Student: The target is [ribosomal protein bS18]-alanine N-acetyltransferase from Actinomycetota.

Target sequence: MMITYRNLTLVDAIAIFELEKEIFGKHAWTLAQVKEELSGSRRLYLGALDDENIVGYAGIAANGESADIHNVAVHGNYRRQGIARRLIARLERWAKDQGAQFALLEMRVGNDEALPLYRSLGYQEISQRKDYYAPGIDAIVMKKELARDGHDS

Starting minibinder: ETEDEAREKLEKSEEFRELYEILKEFARKHGIEGAEEIIEAADGSLDGAISLIKLIEKQPNAKELVKELEGKLTPKRRKLYEYLKNMRYRDRI

Computed backbone of the complex, before any changes:
């Protein structure tokens, strides 16, 4: 099985929305939320494809010296094949090219699937946000220093 | 308590339901582009409210809109508005 990667745009909104429904069911992003994410400035959405089918995607937005990972989603049948890891690596490369010095993300406290992945990628917890996802559902904020490109000492 | 249970509890509260109706009517009154799509897809939900707030806050005349909207809110609903404004959609990481 060969997974390819490409940029996603508003042309892909319906395909992303259908994947969202498959992964998250009634908790999926709406089509409006998907379009909002795809149309924002200074951001990248990247798809992982099996043949022509989008089986995973991830998004990042650059904001000066930092970049924020917005979400990472991989279809259940395609998990544990390194797809999320490869999506994240490509988002980080793009962020460096945009001039970002750090990558940031939030996840809920107790996200046992995501936390080990991001720790293995070099992310470290720097703070928490109370009641971020709902009352009593806190987030951890994680940060990774991105290596500077093109500077030699 | 799970994220789903906590979010559903908030959605069922009277203060949230009343705030959501105010947001919905406000977005319609001002013809905010994209609001009807959110309402159709996510009416009465926490994510629908967050999306409407984001849409209002990013308008070119957001300062004027937010000032008018805040004038329609009791202190309790204003607190809830600010909470929702800073709240994230469900965890996607």

All structures and binding outcomes here are computed, not measured.

What does R92K do to the binder?

Tutor: Predicted affinity decreases. R92, in the binder's tail, forms a salt bridge with target E20, lies against F24, W29 and N71, and hydrogen-bonds to the backbones of H27 and V72. Lysine keeps the charge but bonds with target E106 and N111 instead, while binder R90 takes over E20. The site probably suits arginine's flat guanidinium group, so R92 stays.

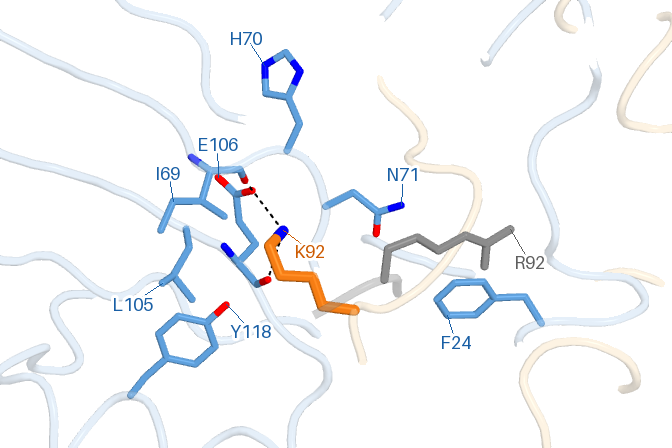
R92K near target F24, N71 and E106, with the old side chain gray, the new one orange and target residues blue. Each close-up shows one of several predicted models, with close polar atoms joined by dashes; the text counts only contacts that most of the models share.

Student: What about A6L?

Tutor: The predicted effect is strongly negative. A6, in the binder's first helix, rests against target I137, and with leucine no reliable binding arrangement emerges. There may be too little room for the larger side chain.

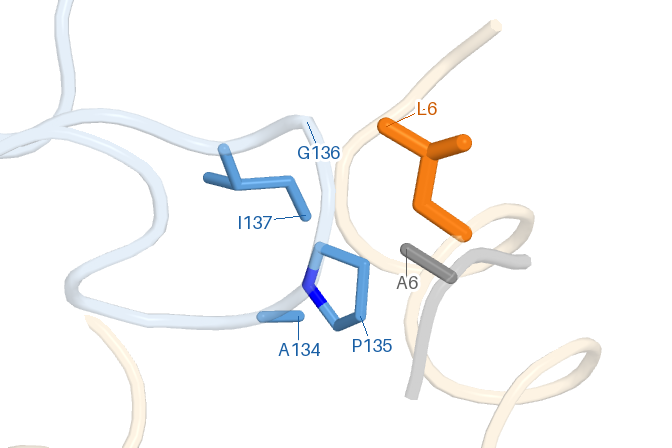
A6L beside target A134, P135 and I137.

Student: How does A42K+R88A fare?

Tutor: Predicted affinity increases. In the binder's third helix, A42 only grazes target T30, whereas lysine reaches the backbone of target A28 with a hydrogen bond. In the tail, alanine at 88 retains the backbone hydrogen bond to target Y132 and the packing against Y132 and Y133, so these contacts do not require arginine. Neither substitution can be credited alone, and both enter the best design so far.

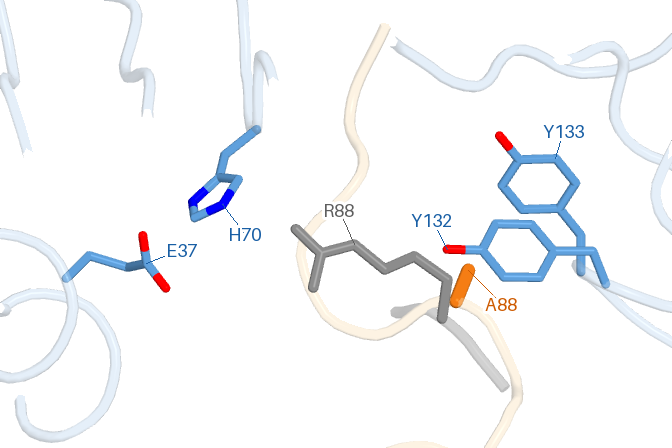
R88A with target Y132 and Y133.

Student: And R90L on top of those?

Tutor: Its predicted effect is positive. Tail residue R90 has a salt bridge with target E37 at this stage. Leucine gives that up and settles against target R108 and Y133 as the binder shifts, and binder D4 gains a salt bridge to target K26. The benefit could come from nonpolar packing or from the repositioning. L90 is carried forward.

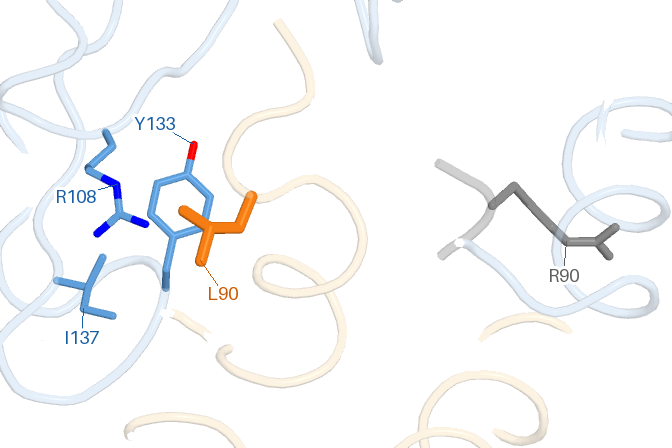
R90L near target R108, Y133 and I137, with the old binder laid onto the new pose.

Student: What happens with N86F?

Tutor: There is a large decrease in predicted affinity. N86, in the binder's sixth helix, hydrogen-bonds to target Y132 and nestles against it and Y133. Phenylalanine is bulkier and cannot make an amide's hydrogen bonds, which may be why the modelled complex becomes uncertain.

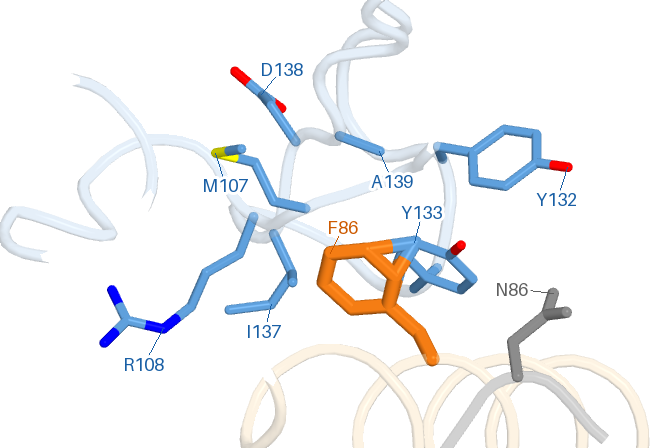
N86F near target R108, Y132 and Y133.

Student: How does R92H compare?

Tutor: Predicted affinity falls sharply, and the binder has no dependable placement. Histidine is shorter than arginine and mostly neutral, so it probably cannot reach and pair with target E20 while lying along F24 and W29.

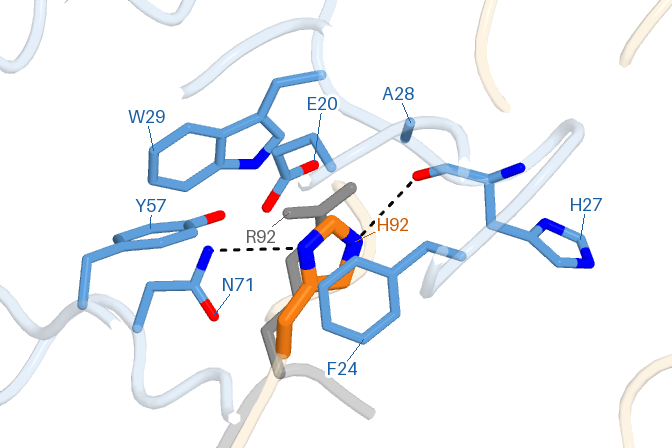
R92H among target E20, F24, H27 and W29.

Student: What does reversing a charge with D91R do?

Tutor: It increases predicted affinity. Tail residue D91 forms a salt bridge with target R108, whereas arginine lies against target H70 and hydrogen-bonds to it. The binder shifts, its E3 becomes the partner of target R108, and its A6 meets target P135. Gaining H70 while still pairing with R108 is a plausible explanation. R91 joins the best design so far.

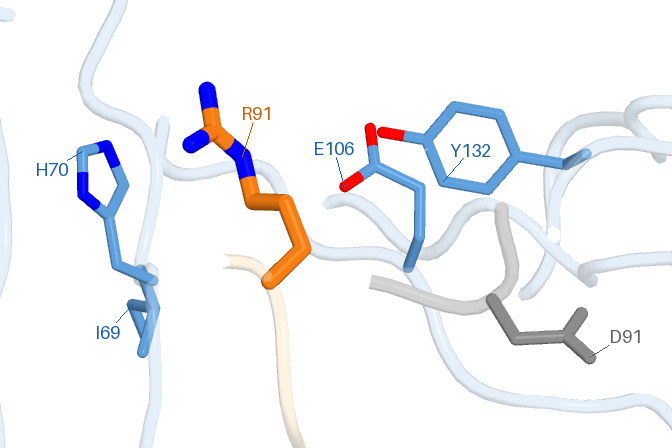
D91R near target H70, E106 and Y132, with the old binder laid onto the new pose.

Student: What is the effect of D4N?

Tutor: Strongly negative, by prediction. D4, in the first helix, forms a salt bridge with target K26. Asparagine has nearly the same shape but no charge, and the binder's position becomes unclear. That suggests the negative charge itself matters.

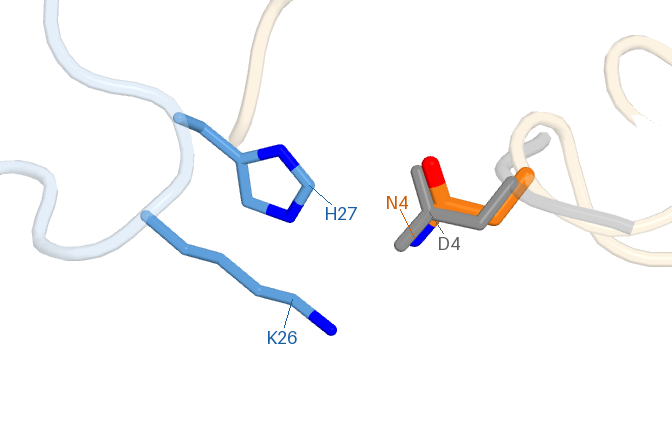
D4N beside target K26 and H27, with the mutant laid onto the earlier design's pose.

Student: And R92P?

Tutor: Predicted affinity decreases greatly. Besides engaging target E20, F24, H27 and W29, R92 now makes backbone hydrogen bonds with target H70 and V72. Proline has neither a charge nor a backbone NH, and it is left with a backbone bond to target R108. Neighbouring binder R91 also loses target H70, so the disruption seems to spread along the tail.

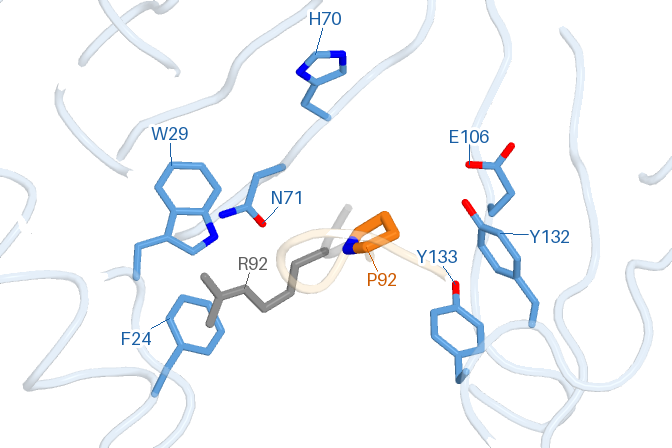
R92P near target F24, W29 and H70.

Student: How about A88D+R92Y?

Tutor: This mutant has a strongly negative predicted effect. Aspartate at 88 still touches target Y132 but loses the backbone bond to it and the contact with Y133. Tyrosine at 92 merely brushes target F24 and V72, with no bridge to E20, and the binder moves. Losing R92 could be enough, judging by its other replacements, but the share due to A88D is unknown.

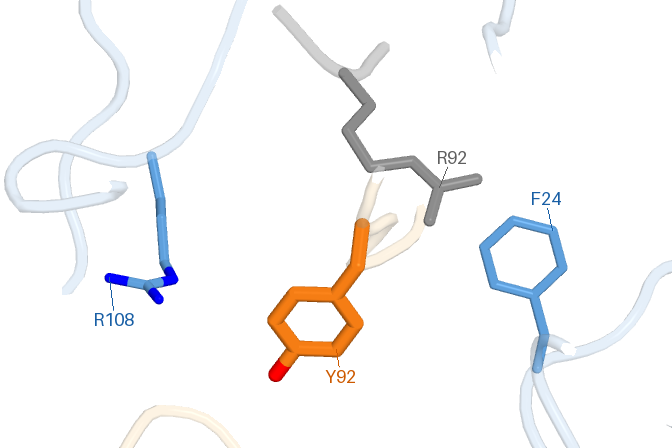
R92Y with target F24 and R108, with the old binder laid onto the new pose.

Student: What comes of E1M+M87H?

Tutor: A steep decrease in predicted affinity, with no convincing model of the complex. Binder E1, at the chain's start, only skims target I137, and M87, entering the tail, only skims target Y132, Y133 and A134. Such light contacts do not explain the result, and either substitution could be responsible.

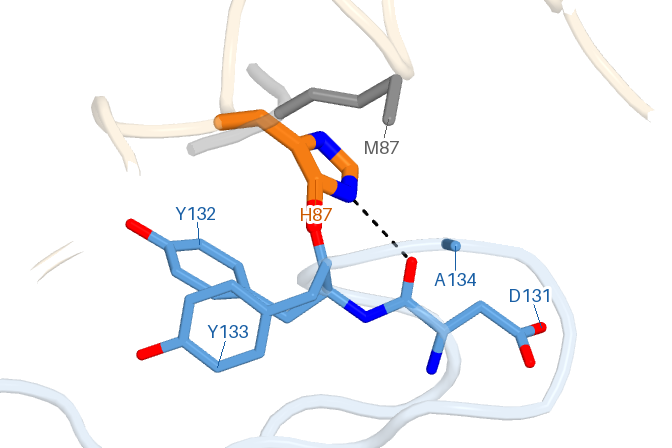
M87H beside target D131, Y132, Y133 and A134.

Student: What about E3L?

Tutor: The predicted effect is heavily negative. E3, in the first helix, pairs with target R108 and touches I137. Leucine fits against R108, Y133 and I137 but cannot form the salt bridge, and binder A88 loses its backbone bond to target Y132. Extra nonpolar contact apparently does not replace the charge pair.

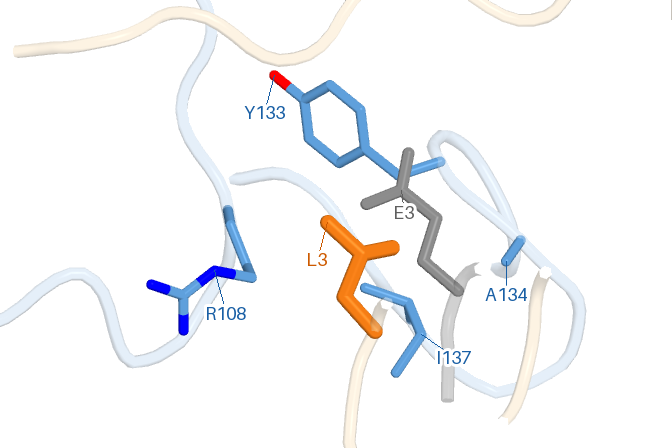
E3L with target R108, Y133 and I137.

Student: And E3R?

Tutor: Predicted affinity drops a long way, and no clear binding mode remains. Arginine would put a positive charge beside target R108, probably turning attraction into repulsion. Together with E3L, this argues for keeping an acid here.

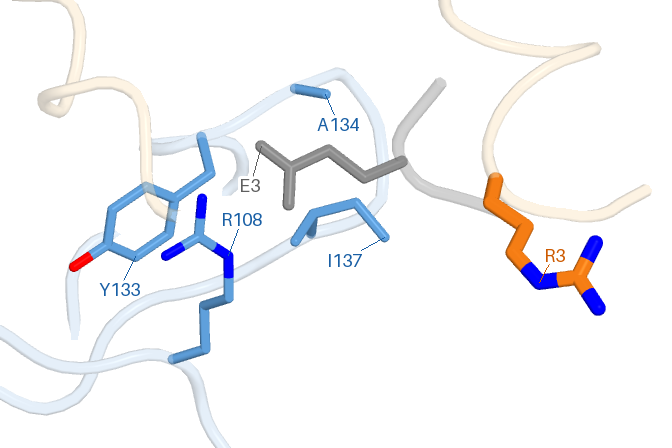
E3R near target R108, Y133 and I137, with the mutant laid onto the earlier design's pose.

Student: How does R7V+K42Q turn out?

Tutor: Its predicted affinity is much lower. R7, in the first helix, hydrogen-bonds to the backbone of target Y133 and leans on A134. Short, nonpolar valine loses the bond and scarcely reaches A134. Binder position 42 is by now marginal, grazing target Q33 as lysine and T30 and Q33 as glutamine. R7V is therefore the likelier cause, though this mutant does not isolate it.

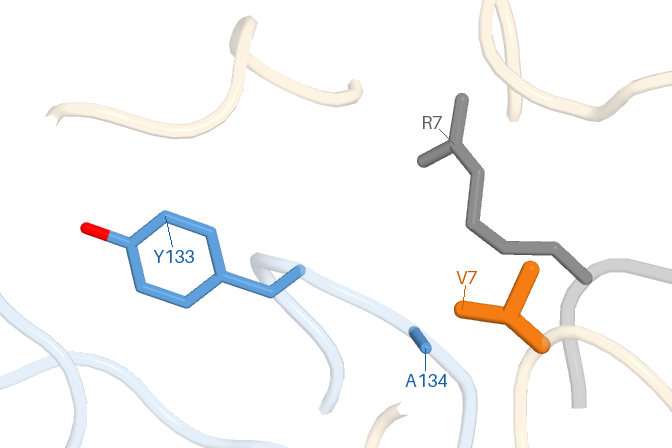
R7V beside target Y133 and A134.

Student: What do the aromatic substitutions E3W+N86F do?

Tutor: They greatly decrease predicted affinity, leaving the binder without a credible placement. Tryptophan removes the acid that pairs with target R108. Binder N86 now has only faint contact with target R129 and Y132, but N86F alone was strongly unfavorable in an earlier design. Either change, or both, could account for the loss.

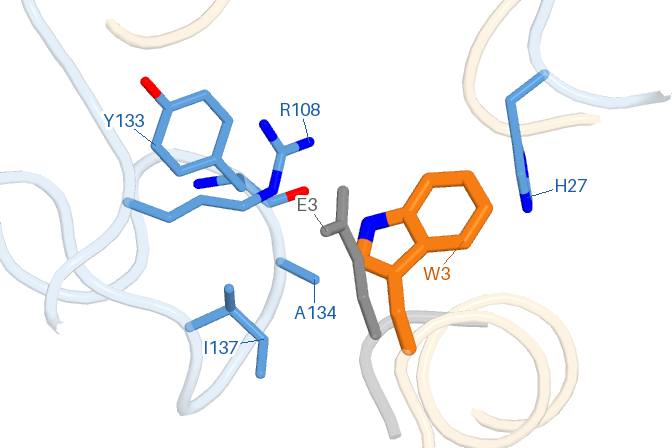
E3W near target R108, Y133 and I137, with the mutant laid onto the earlier design's pose.

Student: What about L10A+R91D?

Tutor: The prediction is a large negative effect. L10, in the first helix, sits against target P135, while alanine makes no lasting contact. Aspartate at 91 leaves target H70 and returns to R108. The binder shifts, and its A6, R7 and Y83 lose contacts with target P135, A134 and D131, respectively. Undoing D91R probably contributes, but the cost of L10A cannot be separated.

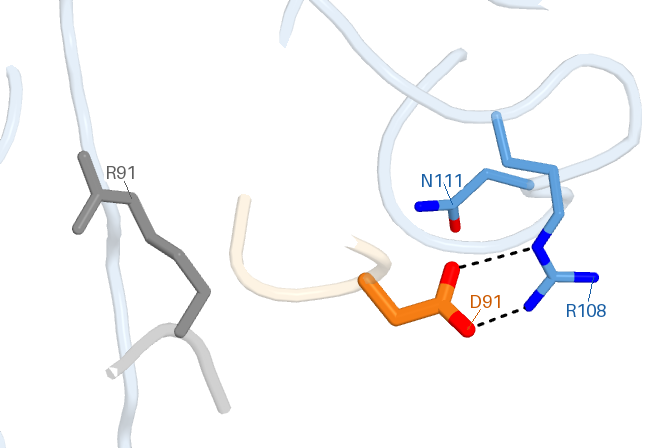
R91D with target R108 and N111, with the old binder laid onto the new pose.

Student: How does I93Y do?

Tutor: Predicted affinity decreases. I93, the binder's C-terminal residue, tucks among target I69, N71, L105, M107 and Y118, with a backbone bond to N111. Tyrosine instead engages target V72 and R108, and binder R92 loses its backbone bond to V72. The largely hydrophobic pocket seems to suit a compact aliphatic side chain better than a long ring with a polar tip.

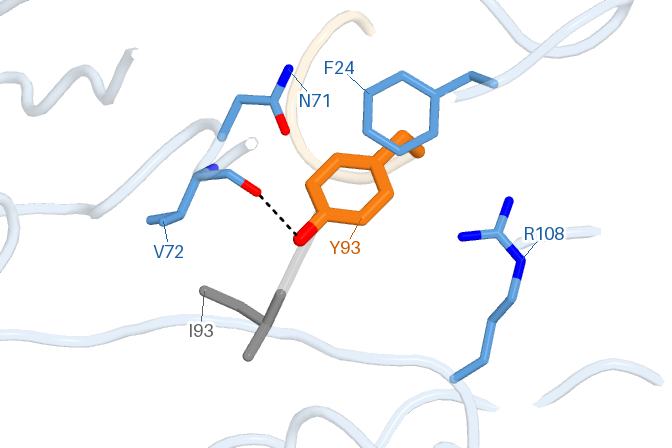
I93Y near target N71, V72 and R108, with the old binder laid onto the new pose.

Student: And A6I?

Tutor: Its predicted effect is strongly negative. Alanine touches target P135, whereas isoleucine meets I137 and the binder is displaced. Binder R7 loses target Y133 and A134, and binder E3 loses I137, despite new contacts forming elsewhere. As with A6L, the extra bulk probably keeps the helix from sitting close to this target loop.

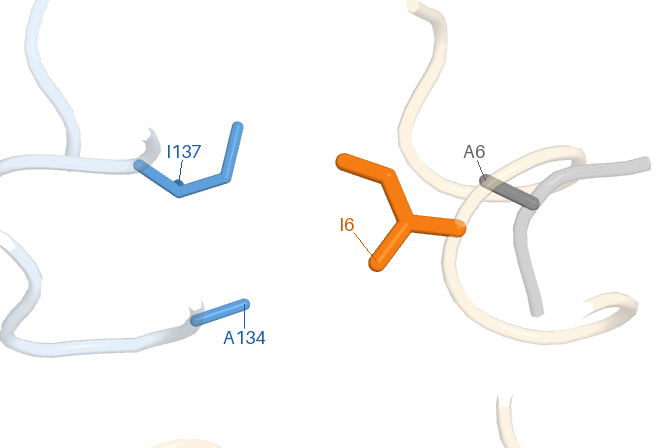
A6I with target A134 and I137, with the old binder laid onto the new pose.

Student: Which design is best overall?

Tutor: The one carrying A42K+R88A+R90L+D91R. Its predicted affinity is far higher than the starting design's, and its interface is modelled with confidence.

Final sequence: ETEDEAREKLEKSEEFRELYEILKEFARKHGIEGAEEIIEAKDGSLDGAISLIKLIEKQPNAKELVKELEGKLTPKRRKLYEYLKNMAYLRRI

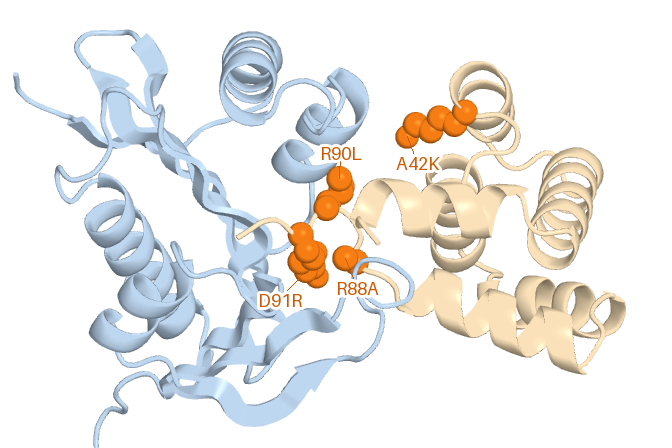
The whole final complex, with the target pale blue, the binder pale orange and side chains that differ from the start as orange spheres.

Student: What does this target want from a binder?

Tutor: The predictions favor an interface carried by the binder's tail and first helix. In the tail, they favor arginine at 92 to pair with target E20 beside F24 and W29, arginine at 91 for target H70, and isoleucine at 93 for the pocket around target L105, M107 and Y118. Leucine suits position 90, finally lying against target W29, Q33, E36 and E37. Alanine suffices at 88, whose backbone bonds to target Y132. Binder Y83 and Y89 add hydrogen bonds to target D131 and E36, though neither is varied.

In the first helix, the predictions favor acids at 3 and 4, facing target R108 and K26, and a small residue at 6 beside target P135. R7 and L10 appear worth keeping against target Y133 to P135, although they are changed only alongside other substitutions.

They weigh against replacing R92, even with lysine, removing either acid, enlarging position 6, or introducing phenylalanine at 86 or tyrosine at 93.